# Antibody Fv variants against an antirestriction protein

The target was an antirestriction protein from Pseudomonadota.

Target sequence: MSRKKFIAIHTYHSEETKGQFWAGVKGWERTDTEWRDMYIFDNCRCTGLWVGADDFFFCQWEAENEEDVHSTLTEMGADDYIFTALYQIDMHIDVNHLTGKNPYGGIAYLDGDS

Starting Fv, numbered sequentially along each chain: VH: QVQLVQSGAEVKKPGASVKVSCKAFGYSVRYDTFHWVRQAPGQGLEWVGWISMRNGNTNYAQKFQGRVTMTRDTSISTAYMELSRLRSDDTAVYYCARRTLLHLYLDIWGQGTMVTVSS VL: DIQMTQSPSSVSASVGDRVTIACRASESVGSNLNWYQQRPGKAPQLLIYAVDTRPSGVPSRFSGSGSGTDFTLTINSLQPEDFATYYCQQLNWEPSTFGGGTKLEIK

Computed backbone of the complex, before any changes:
């Protein structure tokens, strides 16, 4: 019930580890539904992946706390290649999946007297 | 230090069973898949099968189907391979090797367990 | 099952030589072709993965190349510690299969 959303920034340790990471990952031919299923874990799941040309990339995670995400990344072997910083997200608007509700209305710390 | 440590050498008679263990040290095995690979004396590497530490699912080479059983105990980071109805041509070193969730290669291998089947 | 054929089965070479080992798959294995080094009396060790990628700690004198069904491991400037048996492996299809091995011996 109390799952939160996190944006992860994954920074490669080096150009070498960036190459090692993607060489192994791209060789695993899988569909997007197989990818989704692979990243559903006991206490968290990855719900988005954004990869560009820079020395970092982004994921979105759902978990009760950020330590569940960190421990899962460690257990899958990701720390050999990337350092991860997690940022809790309290509001997300995706214009392709609108709800018709006020996106600002459910976030207590945004409801200050200003 | 990350390593896989296997149980000791076994000498068995034809028709018996053997169970080899592979224990991981220095890291979490939760999402690993453990492969078992054997090598008869003077011969090459032969894939036996794998077990997922995540869910216990297995896949065995057809040659071993019905004679091999792979199990795991995640609480002690250990995978097991049991081979039944042993024959003299099952004499080999049996290796465990891990595959992480992310990649398709075997990067850490156990030291091997010699299983000798003789009358 | 995918047949993996290595050639030669053995090769004699001297320190400083360039050695090339071939591996052929009976069907395409994409880029999921790995190489392992096995020193006498030791477990195999990962040497190259994804056709041409060296894990950390593997010297740059080892290189891989190829695609589809035909793959090559090259050792430039052979060193004394390189005398071992080398295996290719496909892990694209189940069952996973290994080549028959290539024993590299000192001349």
């Amino acid at each position: 019930m109390s799952r939160k959303k996190f944006i992860a920034i994954h920074t490669y340790h080096s150009e070498e580890t960036k190459g090692q990471f993607w060489a192994g990952v791209k060789g695993w031919e899988r569909t997007d539904t197989e990818w989704r299923d692979m990243y559903i874990f006991d206490n968290c799941r990855c719900t988005g992946l954004w990869v560009g040309a820079d020395d970092f990339f982004f994921c979105q995670w759902e978990a009760e706390n950020e330590e569940d995400v960190h421990s899962t990344l460690t257990e899958m072997g990701a720390d050999d290649y990337i350092f991860t910083a997690l940022y809790q997200i309290d509001m997300h608007i995706d214009v392709n999946h609108l709800t018709g509700k006020n996106p600002y209305g459910g976030i207590a710390y945004l409801d200050g007297d200003s | 230090q990350v390593q896989l440590v296997q149980s000791g050498a076994e000498v068995k008679k034809p028709g018996a069973s053997v169970k080899v263990s592979c224990k991981a040290f220095g890291y979490s095995v939760r999402y690993d898949t453990f492969h078992w690979v054997r090598q008869a004396p003077g011969q090459g590497l032969e894939w036996v099968g794998w077990i997922s530490m995540r869910n216990g699912n297995t896949n065995y080479a057809q040659k071993f189907q019905g004679r091999v059983t792979m199990t795991r105990d995640t609480s002690i980071s250990t995978a097991y391979m049991e081979l039944s109805r042993l024959r003299s041509d099952d004499t080999a070193v049996y290796y465990c090797a891990r595959r992480t969730l992310l990649h398709l290669y075997l990067d850490i291998w156990g030291q091997g367990t010699m299983v000798t089947v003789s009358s | 099952d995918i047949q993996m054929t290595q050639s030669p089965s053995s090769v004699s070479a001297s320190v400083g030589d360039r050695v090339t080992i071939a591996c052929r798959a009976s069907e395409s294995v994409g880029s999921n072709l790995n190489w392992y080094q096995q020193r006498p009396g030791k477990a195999p060790q990962l040497l190259i993965y994804a056709v041409d990628t060296r894990p950390s700690g593997v010297p740059s004198r080892f290189s891989g190349s190829g695609s589809g069904t035909d793959f090559t491991l090259t050792i430039n400037s052979l060193q004394p510690e390189d005398f071992a048996t080398y295996y290719c492996q496909q892990l694209n299809w189940e069952p996973s299969t290994f080549g028959g091995g290539t024993k590299l011996e000192i001349k």

All structures and binding outcomes here were computational predictions of each variant's interface, and none was measured.

## CDR-H1 beside the target's E75

Trial 1 changed S to N at heavy position 28, in CDR-H1, and was expected to leave affinity about the same. Both small polar side chains lay against the target's E75 and hydrogen-bonded to it, although heavy R30 lost its packing there in the variant. The starting design remained the parent sequence, the best so far and the basis for the next trial.

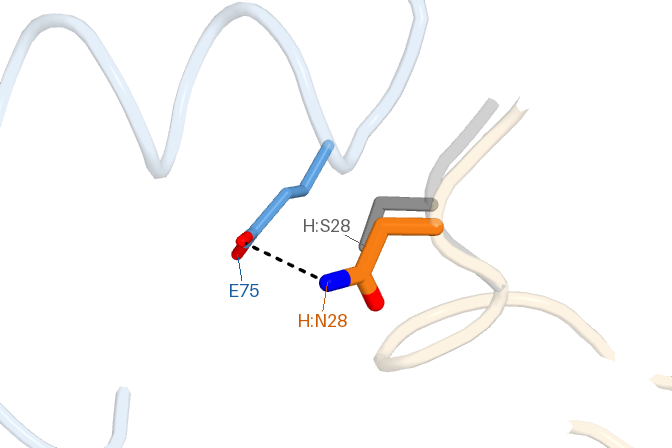
S to N at heavy position 28, with the old side chain in gray, the new one in orange and the target's E75 in blue. The close-ups each come from a single predicted structure, whose polar contacts are dashed; the text goes by what most predictions agree on, which may be fewer bonds.

## CDR-H3 and the light-chain contacts

Trial 2 combined L to F at heavy position 101, in CDR-H3, with Y to F at light position 49, in the framework. The variant was a better predicted binder and became the parent sequence. Heavy L101 had rested on the target's M38, F41 and M76, and the larger ring reached Y39 as well. Light F49, lacking a hydroxyl, lost the hydrogen bond to the backbone of target Q20 and touched A23 in place of G24. Heavy L102 gained contact with target G77 and Y81, while heavy R99 and L104 left target W28. Fuller coverage of a hydrophobic patch plausibly explained the gain, but the trial did not separate the mutations.

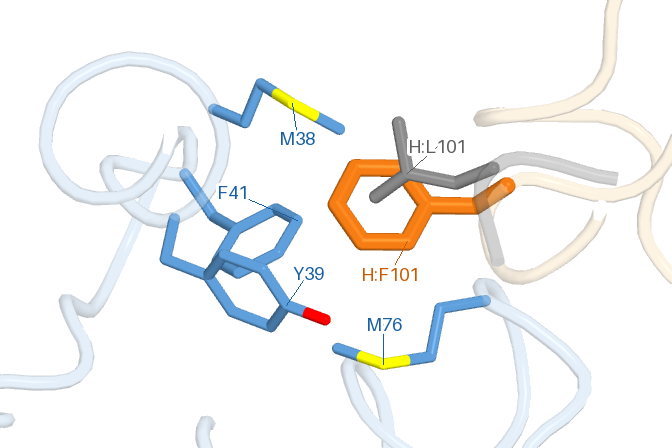
L to F at heavy position 101, with the target's M38, Y39, F41 and M76.

In trial 3, N to H at light position 32, in CDR-L1, ranked level with the parent sequence and was not kept. The asparagine had hydrogen-bonded to the backbone of target G27, whereas the histidine only grazed G24, K26 and G27. That bond therefore appeared dispensable.

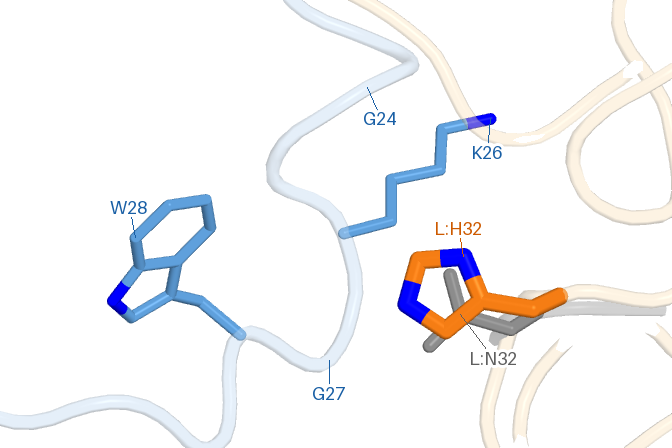
N to H at light position 32, with the target's G24, K26, G27 and W28.

Trial 4 changed F to H at heavy position 101, which was expected to enhance affinity and was carried forward. Histidine gave up the target's Y39 but stayed against M38, F41 and M76, and it hydrogen-bonded to the M38 backbone as heavy R54 ceased to. Heavy R54 instead formed a salt bridge with target D42, heavy Y31 leaned on D42, and the backbones of heavy L102 and target M76 bonded. A ring able both to pack and to hydrogen-bond may have suited this patch, though the neighbours' new contacts could also have contributed.

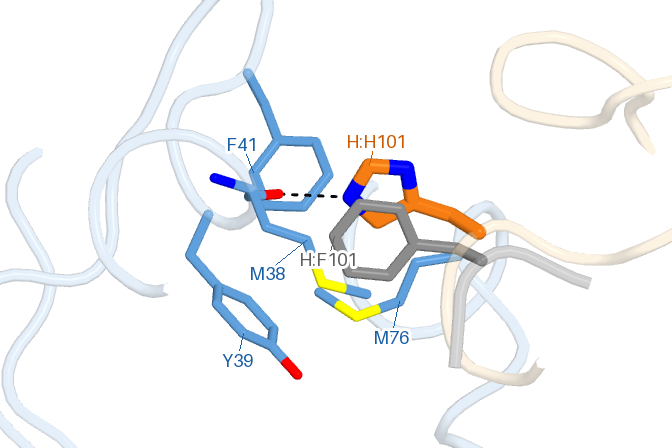
F to H at heavy position 101, with the target's M38, Y39, F41 and M76.

## CDR-H1 and CDR-H2

Trial 5 changed S to D at heavy position 28 and Y to D at heavy position 31. By the model, this variant was far less likely to bind, and it was dropped. Heavy S28 had hydrogen-bonded to the target's E75, while heavy Y31 had covered F41, D42 and E75 and bonded to the D42 backbone. The variant could not be placed reliably, so its contacts were unknown. Acidic side chains beside the target's D42 and E75 probably caused repulsion, and losing the aromatic ring may have added to the cost.

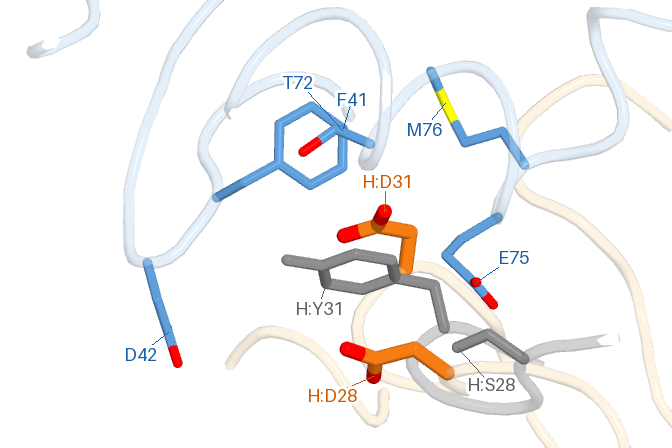
S to D at heavy position 28 and Y to D at heavy position 31, with the target's F41, D42, T72, E75 and M76.

With M to F at heavy position 53, in CDR-H2, trial 6 was expected neither to help nor to hurt. Neither side chain made lasting contact with the target, and the parent sequence stood.

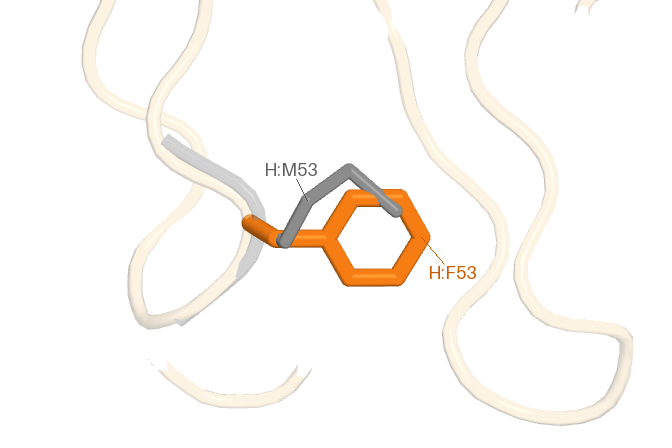
M to F at heavy position 53, with no target residue near enough to be drawn.

## CDR-H3, CDR-L3 and the light framework

Trial 7 paired H to F at heavy position 101 with P to T at light position 95, in CDR-L3. It ranked about the same and was not adopted. Phenylalanine recovered the target's Y39, the M38 backbone bond returned to heavy R54, and the neighbouring contacts gained in trial 4 disappeared. Heavy H103 gained a bond to the backbone of target Q20. Light position 95 stayed off the target with either residue, and the contacts did not explain why reversing trial 4 cost nothing here.

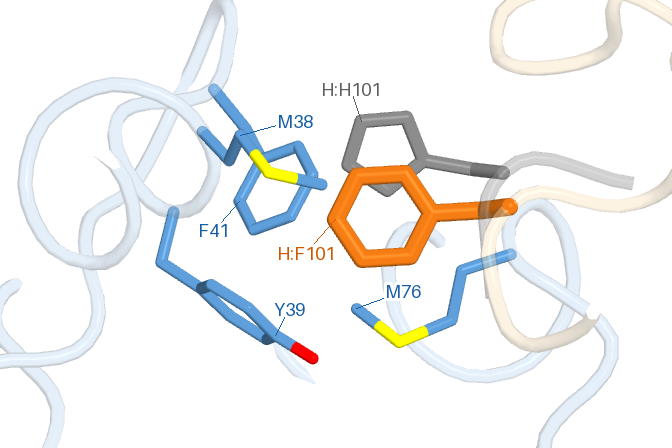
H to F at heavy position 101, with the target's M38, Y39, F41 and M76.

Trial 8 repeated H to F at heavy position 101 and P to T at light position 95, adding Y to H at heavy position 105 and F to Y at light position 49. This combination ranked better and became the parent sequence. The surroundings of heavy F101 shifted as in trial 7. Light Y49 regained its hydrogen bond to the backbone of target Q20 and also met A23, while heavy H105 lost the bond that tyrosine had made to target Y81. Comparison with trial 7 pointed to the added mutations. The restored hydroxyl offered the more visible explanation, but neither was tested alone.

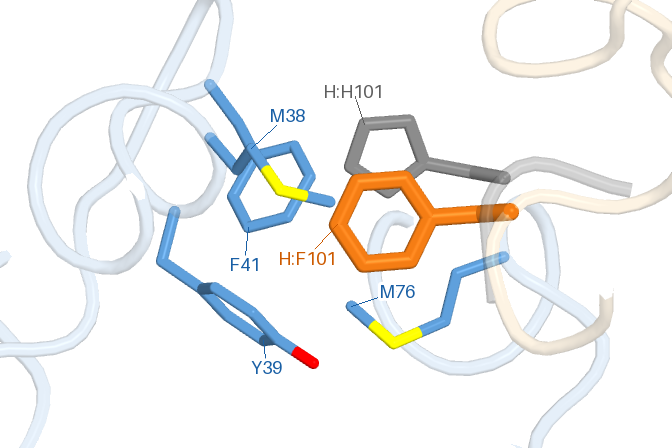
H to F at heavy position 101 in trial 8, with the target's M38, Y39, F41 and M76.

## The loops facing the target's A23 and E75 to Y81

Trial 9 changed R to K at heavy position 30 and A to E at light position 50, in CDR-L2, giving a comparable predicted binder that was not kept. Lysine preserved the salt bridges to the target's D42 and E75, and glutamate touched target A23 as alanine had. Heavy S28 and Y31 lost their hydrogen bonds to the target. Positive charge at heavy position 30 seemed to matter more than the exact side chain.

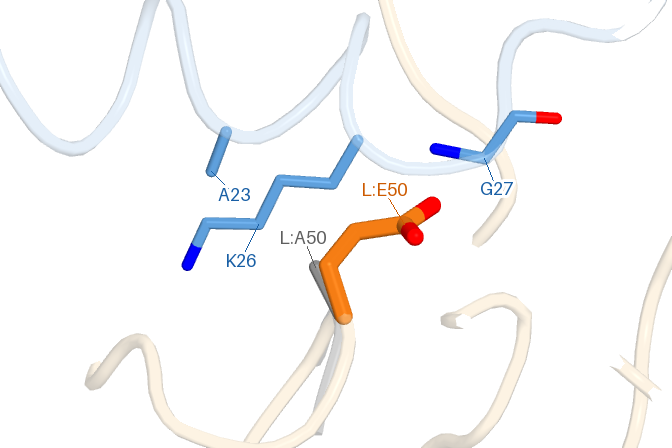
A to E at light position 50, with the target's A23, K26 and G27.

In trial 10, L to I at heavy position 102 left the ranking essentially unchanged, and leucine stayed. Both isomers nestled against the target's F21, M76, G77 and Y81, though only leucine reached A78. This largely nonpolar surface apparently accepted either shape.

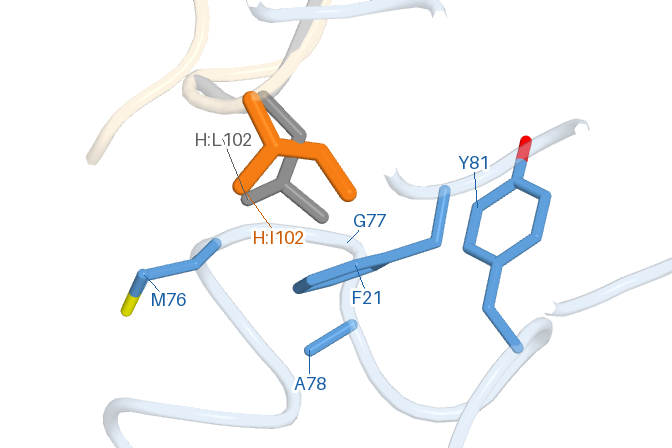
L to I at heavy position 102, with the target's F21, M76, G77, A78 and Y81.

Trial 11 changed Y to F at heavy position 31. The model found it about as likely to bind, so tyrosine was retained. Phenylalanine lost the bond to the backbone of target D42, but remained on F41 and E75 and added T72 and M76. Either the hydroxyl contributed little or the new packing made up for it.

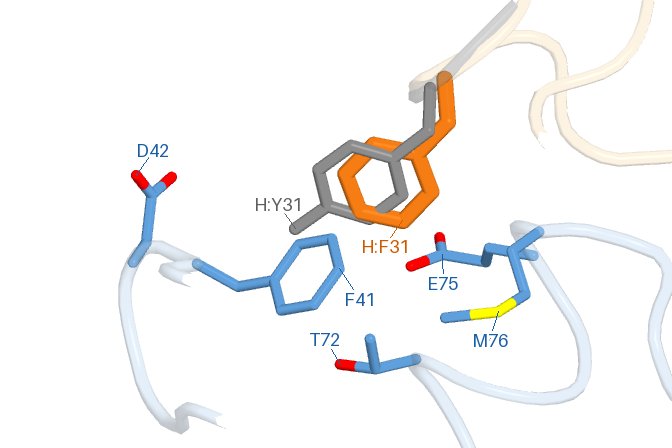
Y to F at heavy position 31, with the target's F41, D42, T72, E75 and M76.

## CDR-H3 and its neighbouring loops

Trial 12 changed D to S at heavy position 32, N to D at heavy position 57, R to M at heavy position 99 and N to R at light position 32. Together they had little expected effect on affinity, and none was carried forward. Heavy positions 32 and 57 had no stable partner on the target before or after. Heavy M99 met the target's W28, and light R32 replaced a hydrogen bond to target E29 with a salt bridge while also bonding to the G27 backbone. Light S31 and Y49 lost contact with target K26 and A23, respectively, which may have offset these gains.

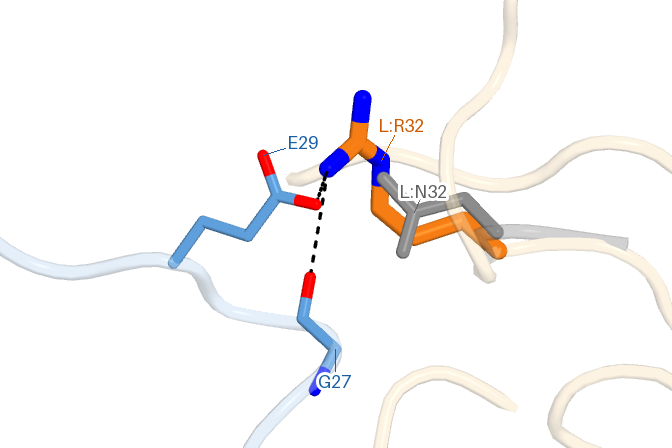
N to R at light position 32, with the target's G27 and E29.

Trial 13, H to K at heavy position 105, ranked alongside the parent sequence and did not replace it. Lysine hydrogen-bonded to the target's Y81, which histidine had not engaged, and heavy H103 gained a bond to the backbone of target F21. These extra bonds seemed to add little.

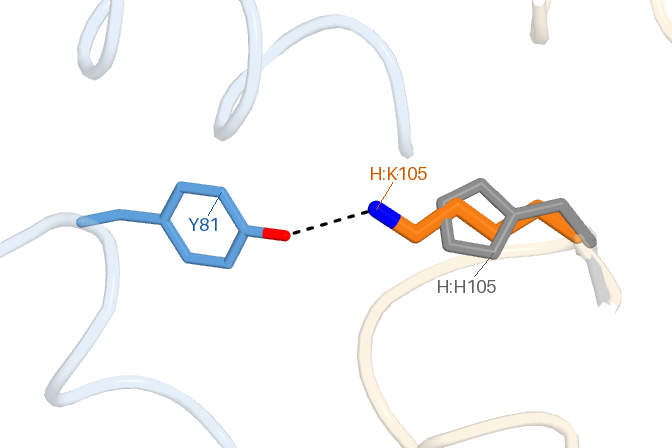
H to K at heavy position 105, with the target's Y81.

Trial 14 made four heavy-chain mutations: Y to K at position 31, D to E at position 32, R to S at position 54 and H to I at position 103. The result was a much poorer predicted binder and was dropped. Heavy K31 formed a salt bridge with the target's E75 but lost the D42 backbone bond, and heavy R30 lost its salt bridges to both acids. Heavy S54 made none of arginine's contacts with target F41 and the M38 and I40 backbones. Heavy I103 stayed against target G24 and Y81 without the Q20 bond, and heavy E32 only brushed E75. The loss of polar contacts around heavy positions 30 and 54 was a likely cause, though no single mutation could be blamed.

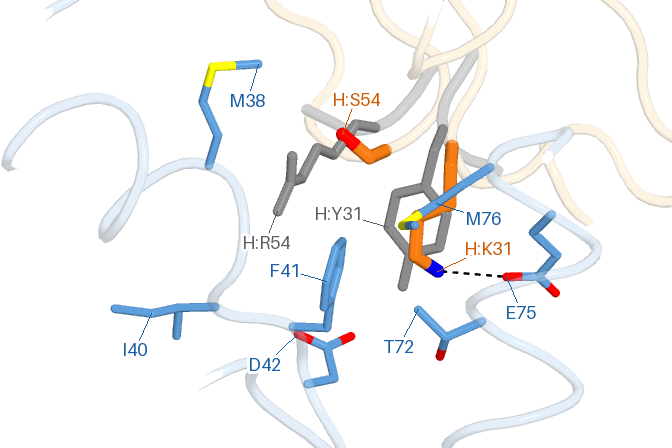
Y to K at heavy position 31 and R to S at heavy position 54, with the target's M38, I40, F41, D42 and E75.

In trial 15, H to N at heavy position 103 was expected to make little difference and was not kept. Histidine had lain against the target's G24 and Y81 and bonded to the Q20 backbone. The smaller asparagine hydrogen-bonded to Y81 instead, suggesting that a ring was not essential there.

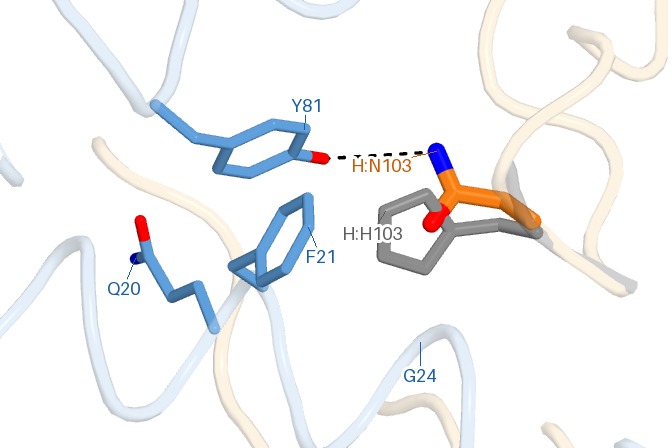
H to N at heavy position 103, with the target's Q20, F21, G24 and Y81.

Trial 16 combined F to L at heavy position 101, H to N at heavy position 103, N to Y at light position 32 and W to F at light position 93. The set was expected to reduce affinity, so the parent sequence stood. Heavy L101 kept the target's F41 and M76 but lost M38 and Y39, and light F93 kept target W28 and R30 but also lost M38. Light Y32 bonded to the backbones of target G27 and E29, and heavy N103 again bonded to Y81. Since heavy N103 alone had been neutral, thinner packing around target M38 was a plausible cause, although the other mutations were not separated.

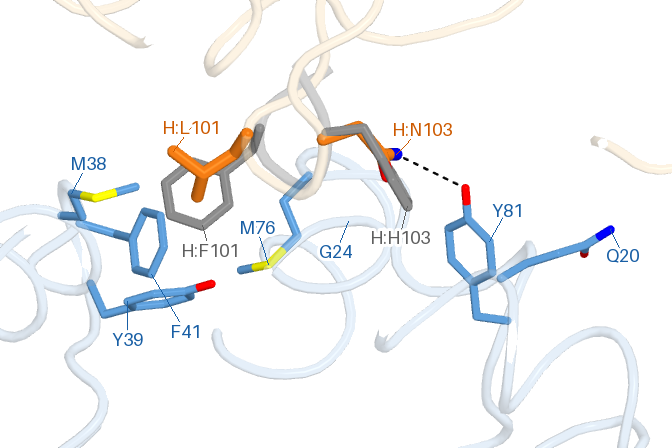
F to L at heavy position 101 and H to N at heavy position 103, with the target's Q20, G24, M38, Y39, F41, M76 and Y81.

## The whole interface

The best design overall came from trial 8. It ranked far better than the start and had a confidently predicted interface. Its net mutations were L to F at heavy position 101, Y to H at heavy position 105 and P to T at light position 95.

Final sequence: VH: QVQLVQSGAEVKKPGASVKVSCKAFGYSVRYDTFHWVRQAPGQGLEWVGWISMRNGNTNYAQKFQGRVTMTRDTSISTAYMELSRLRSDDTAVYYCARRTFLHLHLDIWGQGTMVTVSS VL: DIQMTQSPSSVSASVGDRVTIACRASESVGSNLNWYQQRPGKAPQLLIYAVDTRPSGVPSRFSGSGSGTDFTLTINSLQPEDFATYYCQQLNWETSTFGGGTKLEIK

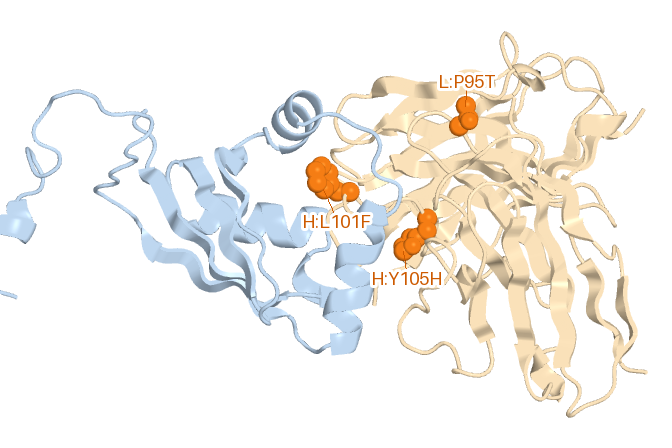
The final complex, with the target in pale blue, the binder in pale orange and the side chains that differ from the start as orange spheres.

The predictions favored a ring, F or H, at heavy position 101 against the target's M38, F41 and M76, with L or I at heavy position 102 against F21, M76 and Y81. Near the target's D42 and E75, the better-ranked designs carried a neutral polar residue at heavy position 28, a positive one at 30 and an aromatic one at 31. Heavy R54 and light W93 bordered target M38, and light Y49 bonded to target Q20. All three looked worth keeping, though none was changed alone.

Heavy position 53 and light position 32 tolerated substitution, and extra polar contacts did not reliably improve the ranking. Judging from combined mutations, the predictions favored avoiding acidic residues at heavy positions 28 and 31, changes that disrupt the polar contacts of heavy R30 and R54, and smaller side chains around the target's M38.